# Minibinder replacements against an ArsR family regulator

The target is an ArsR family transcriptional regulator from Desulfovibrionaceae.

Target sequence: MSKHYPEEVTESLRLHVLRSLVEVGGTTNDSILLTRAHKYAFESFGRDRFRAELRWMERNGLIEFKQIEDSDCYRVELLDYGNDVCHGREMLDGVQNPMLRR

Starting minibinder: SIPEDILEVLEEVARKGKEYIEEVAEEEELEGEEGEREKQEMIEFFIRFALAQVTLYLFSQGLTEEESEEVVARIAPAVARMYRRRLR

Predicted structure:
Amino acid sequence: MSKHYPEEVTESLRLHVLRSLVEVGGTTNDSILLTRAHKYAFESFGRDRFRAELRWMERNGLIEFKQIEDSDCYRVELLDYGNDVCHGREMLDGVQNPMLRR
Amino acid sequence: SIPEDILEVLEEVARKGKEYIEEVAEEEELEGEEGEREKQEMIEFFIRFALAQVTLYLFSQGLTEEESEEVVARIAPAVARMYRRRLR
Repeated sequence: MSKHYPEEVTESLRLHVLRSLVEVGGTTNDSILLTRAHKYAFESFGRDRFRAELRWMERNGLIEFKQIEDSDCYRVELLDYGNDVCHGREMLDGVQNPMLRR
Repeated sequence: SIPEDILEVLEEVARKGKEYIEEVAEEEELEGEEGEREKQEMIEFFIRFALAQVTLYLFSQGLTEEESEEVVARIAPAVARMYRRRLR
């Protein structure tokens, strides 16, 4: 898809990734996360773009994003800060607020 | 019927979606059959995005993934009808 959607879509994707990590117990691979993202509204994000978003999330301390040996597969682990952002205990520009605030 | 708090989520997404579709339609001068097809694709995207937003909201309220999927499945036809009418 070549259309430009609002930045809120990317911010929502990032929150969905954090939620997905919580749901699967904190660690999974990037292919599983991509499949879950496509289930909702994020089918326009291809693998390369999705990995770019995961790198953004790693740079911001939300996750660890690490290639599995010499494979084309990456382990993604939720970090404490990512868990806090996901549940609204912390806020980060670039991730949709989860609406848990008072 | 749709609970008030979920309806607030849906109304906000619909408002933003309509603004976005109108901006794109003007900028790209969408006309004719192809223009209508592109607008319809955007409407269908915003239906899915709205349901994704409801899921995130329900997670914030403490629902499990299974519970939120049940709610979303129940309201999805009404959301689709609302958006197809509103965003056109």

All structures and effects described here are model predictions, and none has been tested in the lab.

## The target's N-terminal region and binder helices 1 and 2

The first mutant is Y20V+E38Y. Y20, in binder helix 1, hydrogen bonds to the backbone of target H4 and rests against Y5 and P6, while E38, in helix 2, only grazes target K3. The pair is predicted to be neutral, so the starting sequence remains the working design. V20 retains just the P6 contact, and Y38 finds no regular partner. The tyrosine's hydrogen bond appears dispensable, at least in this combination.

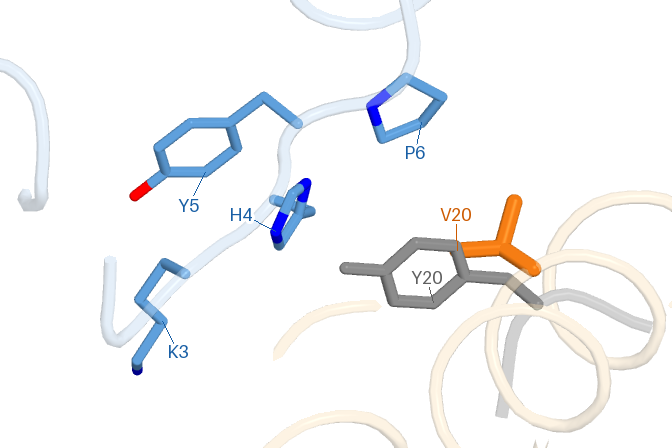
Y20V beside target K3, H4, Y5 and P6, with the old side chain gray, the new one orange and target residues blue. In every panel, a dashed line is a polar contact in that particular model; the discussion ignores those that don't recur across predictions.

A52S+L56Y changes the middle of helix 2, where A52 lies against target Y40 and L56 against target L15. This mutant is predicted to bind far worse. It cannot be placed reliably on the target, so there are no new contacts to read. Crowding by the bulky tyrosine is plausible, though the two replacements are not separated here.

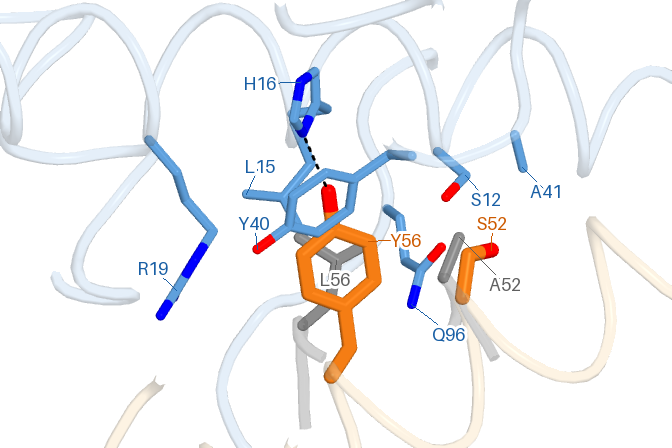
L56Y and A52S with target L15, H16, R19 and Y40.

E38R+F49Q alters the peripheral E38 together with F49, whose ring sits among target V9, S12 and F42. The result is a much poorer predicted binder, again with an uncertain binding mode. Putting a polar amide into that largely hydrophobic patch is the likelier cause, but a contribution from R38 cannot be excluded.

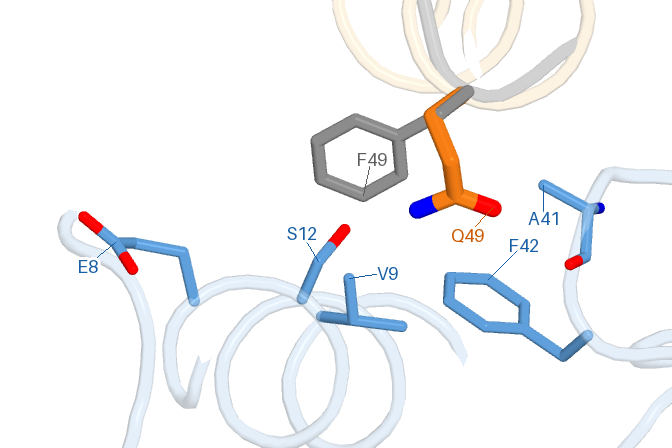
F49Q, overlaid on the earlier design's pose, near target V9, S12 and F42.

One helical turn away, F45M replaces a ring that contacts target Y5 and V9. It is predicted to be strongly deleterious. M45 reaches Y5 and P6 but not V9. Binder Y20 and F46 both lose Y5, and Y20 also loses its hydrogen bond to H4. New contacts, such as binder M42 with target H4, do not compensate. The phenylalanine may hold the target's N-terminal segment where neighbouring binder residues can grip it.

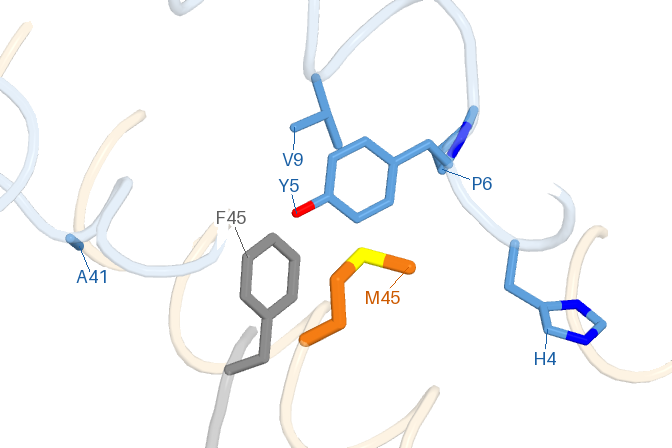
F45M with target H4, Y5, P6 and V9.

F45H+F46R changes both F45 and the adjacent F46, which also leans on target Y5. The mutant is predicted to bind much worse, and no trustworthy arrangement of the complex emerges. Histidine keeps a ring, but a smaller and more polar one, and arginine adds a charge. Together they probably remove much of the nonpolar surface that Y5 rests on.

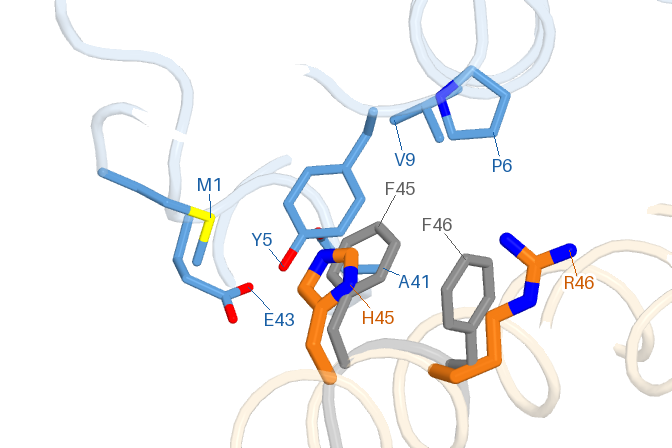
F45H and F46R, overlaid on the earlier design's pose, near target Y5, P6 and V9.

## Contacts along binder helices 2 and 3

In S60I+E65K, the original S60 hydrogen bonds to the backbone of target P98. E65, in helix 3, forms a salt bridge with target R36 and a hydrogen bond with Y40, though it also lies near the like-charged E23. This is a poorer predicted binder. I60 trades the hydrogen bond for contact with H87 and P98, while K65 touches E23 but brings a positive charge close to R36. Binder T55 also loses Y40. Either the lost polar bonds or the repulsion could be responsible.

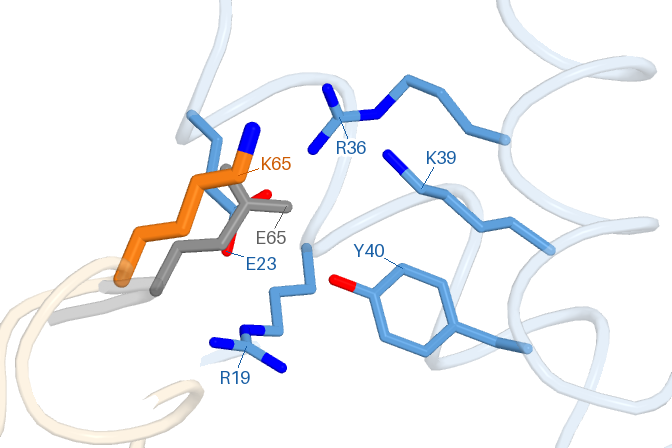
E65K among target E23, R36, K39 and Y40.

E41Q removes the charge from a helix 2 residue that forms a salt bridge with target K3. The replacement is predicted to be neutral and is not kept. Q41 has no lasting partner, and elsewhere binder F59 picks up target H87. A salt bridge to a presumably mobile, solvent-exposed chain end may be worth little.

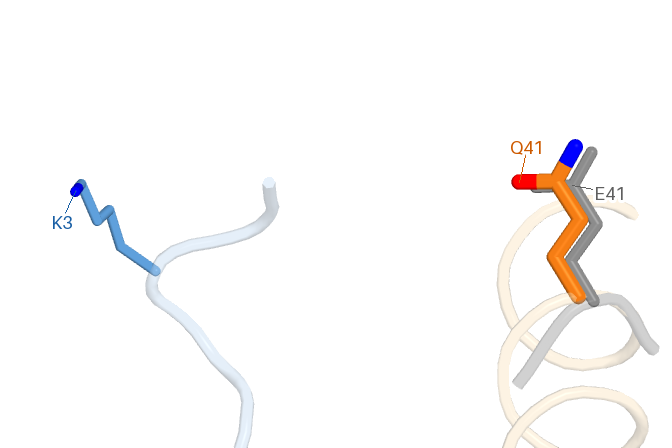
E41Q next to target K3.

F45L+S68K combines another substitute for the ring on target Y5 and V9 with a change at S68, a helix 3 residue making no consistent contact. Predicted binding is far worse. K68 pairs with target E23 but sits near the positive R19, and L45 only brushes H4 and P6. Binder K16 loses its salt bridge to target E8, and Y20 and F46 again lose Y5. The resemblance to F45M points to position 45, without clearing K68.

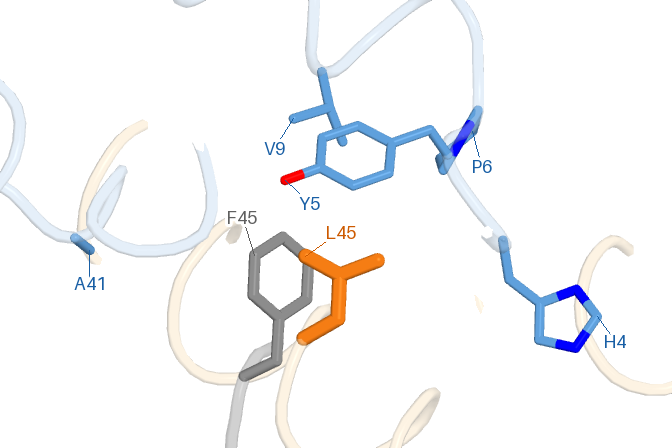
F45L with target H4, Y5, P6 and V9.

A52D puts an acid in place of the methyl group facing target Y40. It is predicted to be deleterious. D52 actually touches more, contacting H16, Y40 and A41 and hydrogen bonding to the A41 backbone, although binder T55 loses Y40. The cost of stripping water from a carboxylate in this confined spot may outweigh the added contacts.

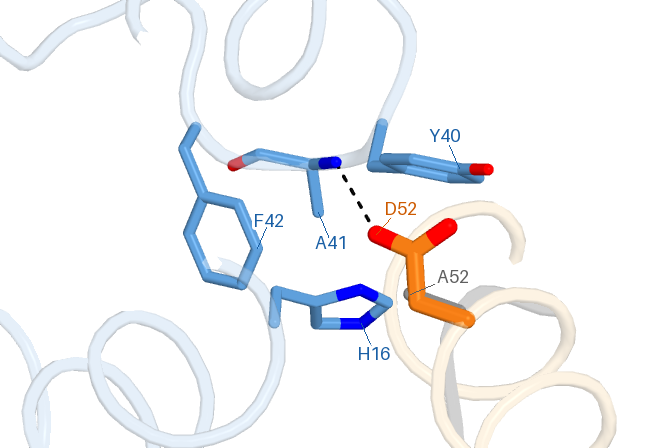
A52D among target H16, Y40, A41 and F42.

F45I gives the position facing target Y5 and V9 a branched aliphatic side chain. This mutant is predicted to bind far worse. The binder shifts on the target, leaving I45 in only glancing contact with S2, H4, Y5, P6 and V9. Binder V24 and E28 now meet H4, but Y20 and F46 lose Y5 once more. Taken with the other replacements here, this suggests that hydrophobicity alone is insufficient and the broad, flat phenyl ring matters.

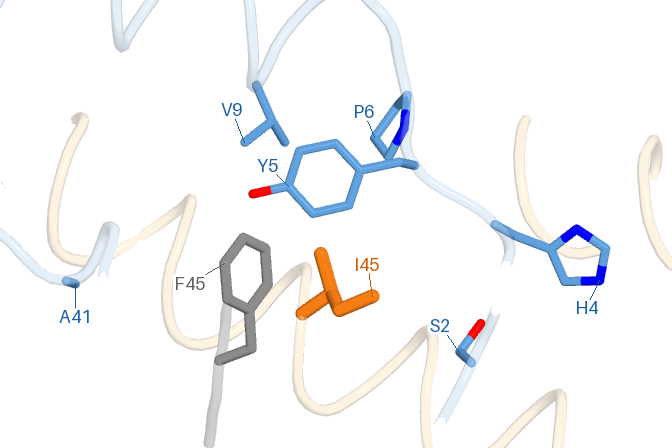
I45, from the F45I replacement, near target S2, H4, Y5, P6 and V9.

## Around target L15, R19 and Y40

L56W+E65T changes the leucine on target L15 and the glutamate bonded to target R36 and Y40. It is predicted to be strongly deleterious. W56 spreads over L15, H16 and R19, while T65 merely skims R19 and E23. Binder E69 also loses its salt bridge to target K39. A large ring at 56 may wedge the surfaces apart, as suspected for tyrosine, but the loss of E65 is an equally available explanation.

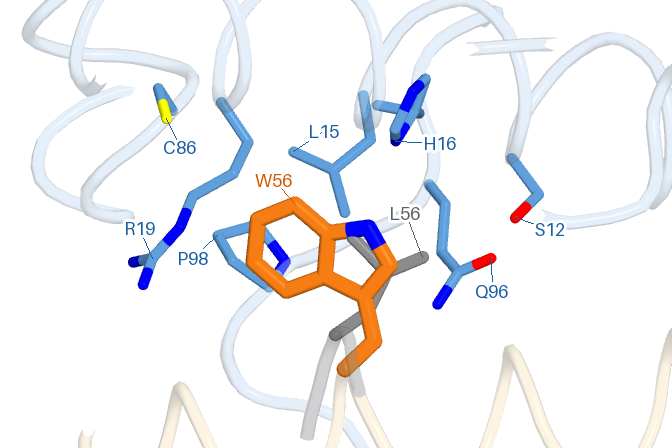
L56W with target L15, H16, R19 and P98.

L56T alone makes the side chain on target L15 smaller and more polar. It is predicted to bind worse. T56 leaves L15, hydrogen bonds to Y40 and touches L100, and binder Q53 loses its hydrogen bond to target Q96. The site seems to prefer a nonpolar group that stays against L15.

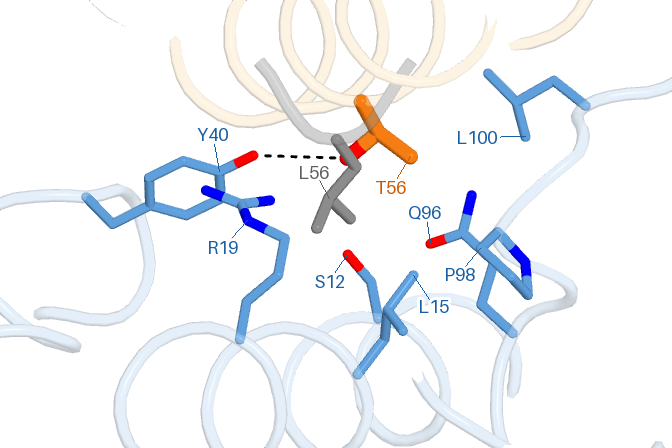
L56T with target L15, Y40, Q96 and L100.

Y57E replaces the next residue in helix 2, a tyrosine with no persistent target contact. The mutant is a better predicted binder and becomes the working design. E57 has no persistent partner in this model either, so direct contacts do not explain the gain. Longer-range attraction to the target's C-terminal R101 and R102 is one possibility.

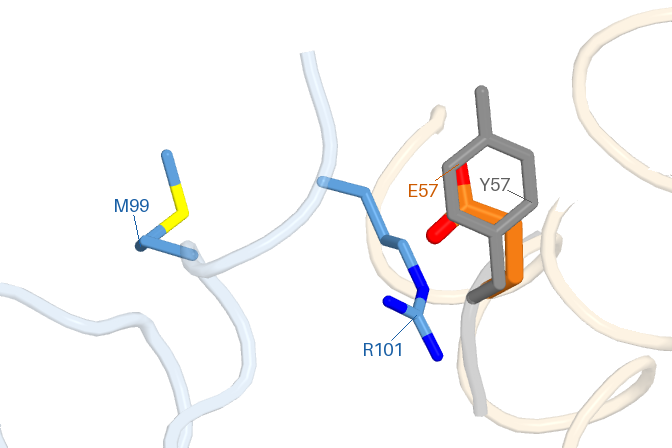
Y57E near target M99 and R101.

On that background comes A52S+F59W. Here A52 touches target Y40 and hydrogen bonds through its backbone to H16, and F59 lies against target R19. The pair is predicted to be beneficial, and both replacements join the working design. S52 stays against Y40 and hydrogen bonds to its backbone, while W59 covers H16, R19 and Y40. Binder E65 gains a salt bridge to target K39, and binder K16 loses its own to E8.

The uncharged hydroxyl and the wider ring could each help. Since serine is tolerated here, L56Y looks more responsible for the earlier A52S+L56Y result.

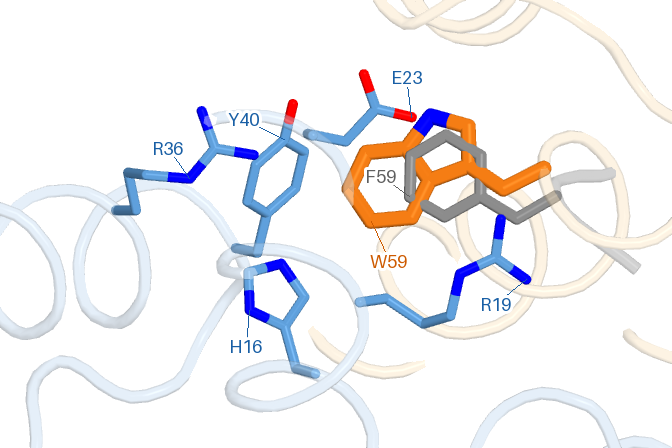
F59W among target H16, R19 and Y40.

V9I+W59F enlarges binder V9, which touches target R101 from helix 1, and reverts the tryptophan covering target H16, R19 and Y40. The mutant is predicted to bind about equally well, and the working design stands. I9 keeps R101, F59 contacts R19 and V22, and the salt bridge from binder E65 to target K39 disappears. Either the smaller ring is adequate on this background or isoleucine offsets its cost.

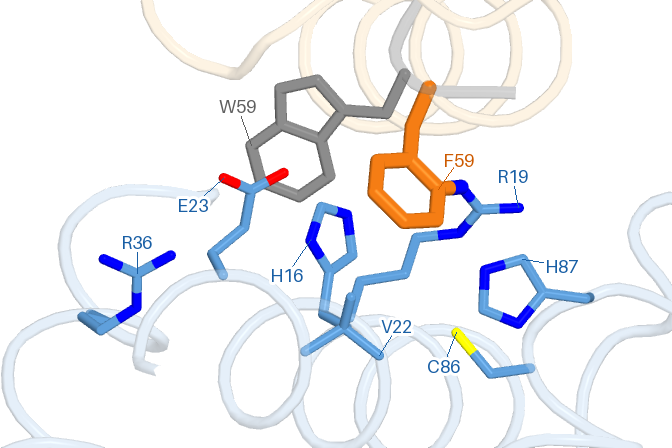
W59F with target H16, R19, V22 and H87.

T55D+L56V changes T55, which rests on target Y40, and L56, now touching target L15, H16 and R19. This mutant is predicted to bind better and becomes the working design. D55 stays on Y40, and V56 keeps L15 while contacting Q96 and P98 in place of H16 and R19. Binder S52 loses its packing with Y40, and E65 comes against target E23.

Valine is about the size of threonine but fully nonpolar, which fits a preference for a compact hydrophobe on L15. Aspartate may suit the nearby positive R19. Neither can be credited alone.

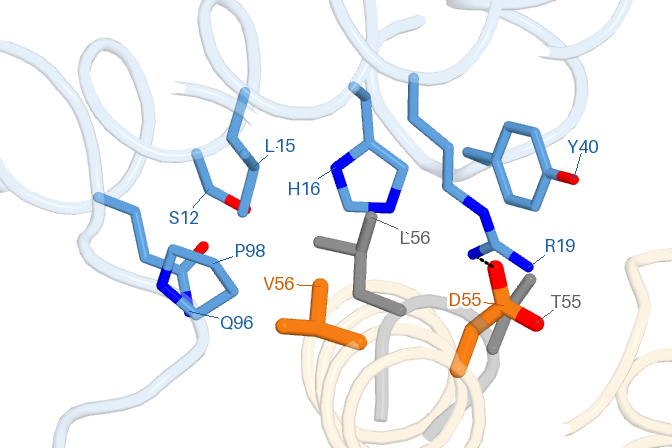
L56V and T55D with target L15, R19, Y40, Q96 and P98.

D55S+W59F alters the aspartate on target Y40 and the tryptophan, which now contacts target R19, C86, H87 and P98. It is a far poorer predicted binder. S55 hydrogen bonds to R19 and Y40, and F59 keeps all those tryptophan partners except C86. In helix 3, E65 loses its hydrogen bond to Y40 and E69 its salt bridge to K39. Because W59F was tolerated alongside V9I, losing the charge at 55 is a reasonable suspect, though tryptophan may matter more once position 56 is smaller.

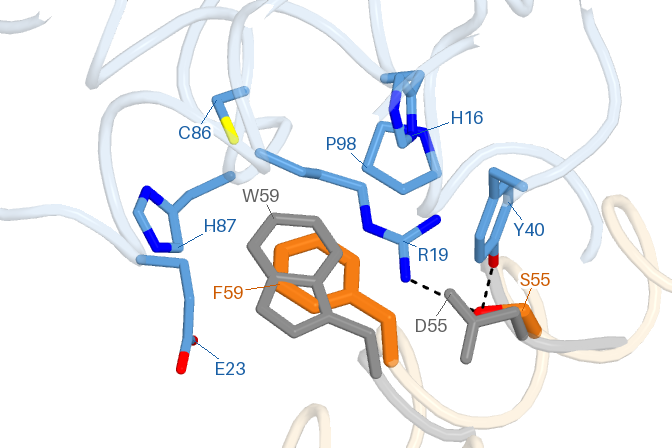
W59F and D55S with target R19, Y40, C86, H87 and P98.

## Target K39 and the C-terminal tail

E69Q neutralizes the helix 3 glutamate paired with target K39. It is predicted to have essentially no effect on binding and is not carried forward. Q69 makes only faint contact with Y40, and binder M42 gains target K3. Like the one at position 41, this salt bridge seems expendable, perhaps because it is exposed to water.

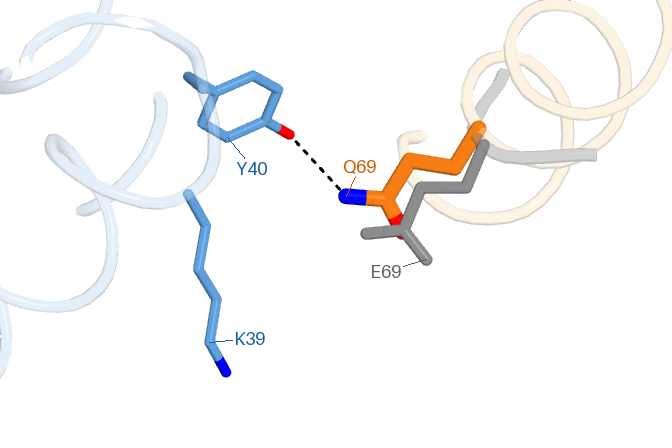
E69Q beside target K39 and Y40.

V9A trims the binder side chain that rests against target R101. It is predicted to be strongly deleterious. A9 no longer holds any target residue, binder E57 loses a salt bridge to target R102, and binder Y20 loses a hydrogen bond to the Y5 backbone. Extra hydrogen bonds from binder S52 and D55 to target Y40 do not make up for it. Since isoleucine was tolerated alongside W59F, this position probably needs enough nonpolar bulk to support the target's tail or the binder's own helix packing.

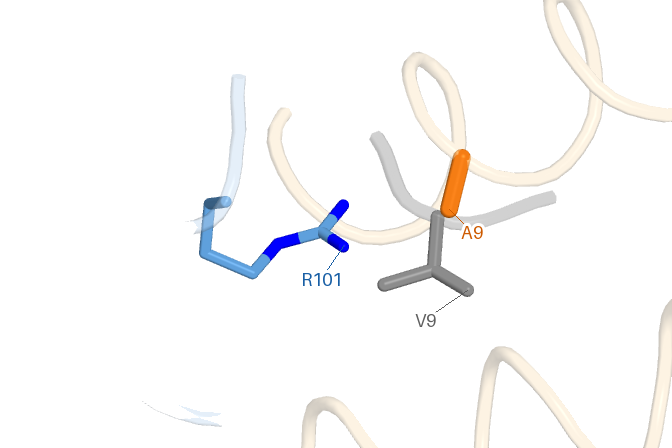
V9A next to target R101.

## What this target wants from a binder

The best design overall carries A52S+T55D+L56V+Y57E+F59W. It is predicted to bind far better than the starting sequence, and its interface is modelled with confidence.

Final sequence: SIPEDILEVLEEVARKGKEYIEEVAEEEELEGEEGEREKQEMIEFFIRFALSQVDVELWSQGLTEEESEEVVARIAPAVARMYRRRLR

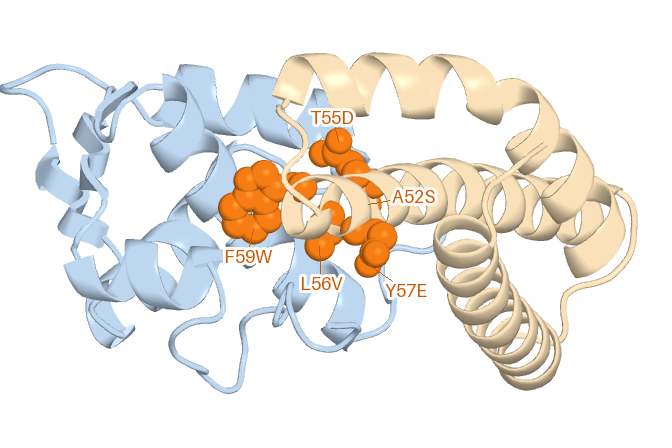
The final complex, with the target pale blue, the binder pale orange and side chains that differ from the start as orange spheres.

The predictions favor an aromatic surface on binder helix 2 facing target Y5, V9 and F42. Phenylalanine at 45 has the clearest support, since methionine and isoleucine each carry a large predicted cost alone. F46 and F49 look worth keeping too, although they were only changed in pairs.

Further along the helix, the models favor a small, uncharged residue at 52, a compact hydrophobe at 56 against target L15, and an aromatic ring at 59 against target R19. The preferred combination has valine at 56 and tryptophan at 59, with aspartate at 55 beside target Y40. Binder Q53, never varied, hydrogen bonds to target S12 and Q96.

Toward the target's basic tail, the predictions favor valine or possibly isoleucine at binder position 9, against R101, and glutamate at 57, which pairs with R102 in the final model. E65, facing target R36 and Y40, is best retained on the evidence of paired changes, whereas the salt bridges from binder E41 and E69 each appear optional.

The changes to avoid, by these predictions, are loss of phenylalanine at 45, aspartate at 52, threonine and probably large rings at 56, and alanine at 9. Extra contacts or hydrogen bonds do not by themselves improve predicted binding when the side chain's shape or polarity is a poor match for its site.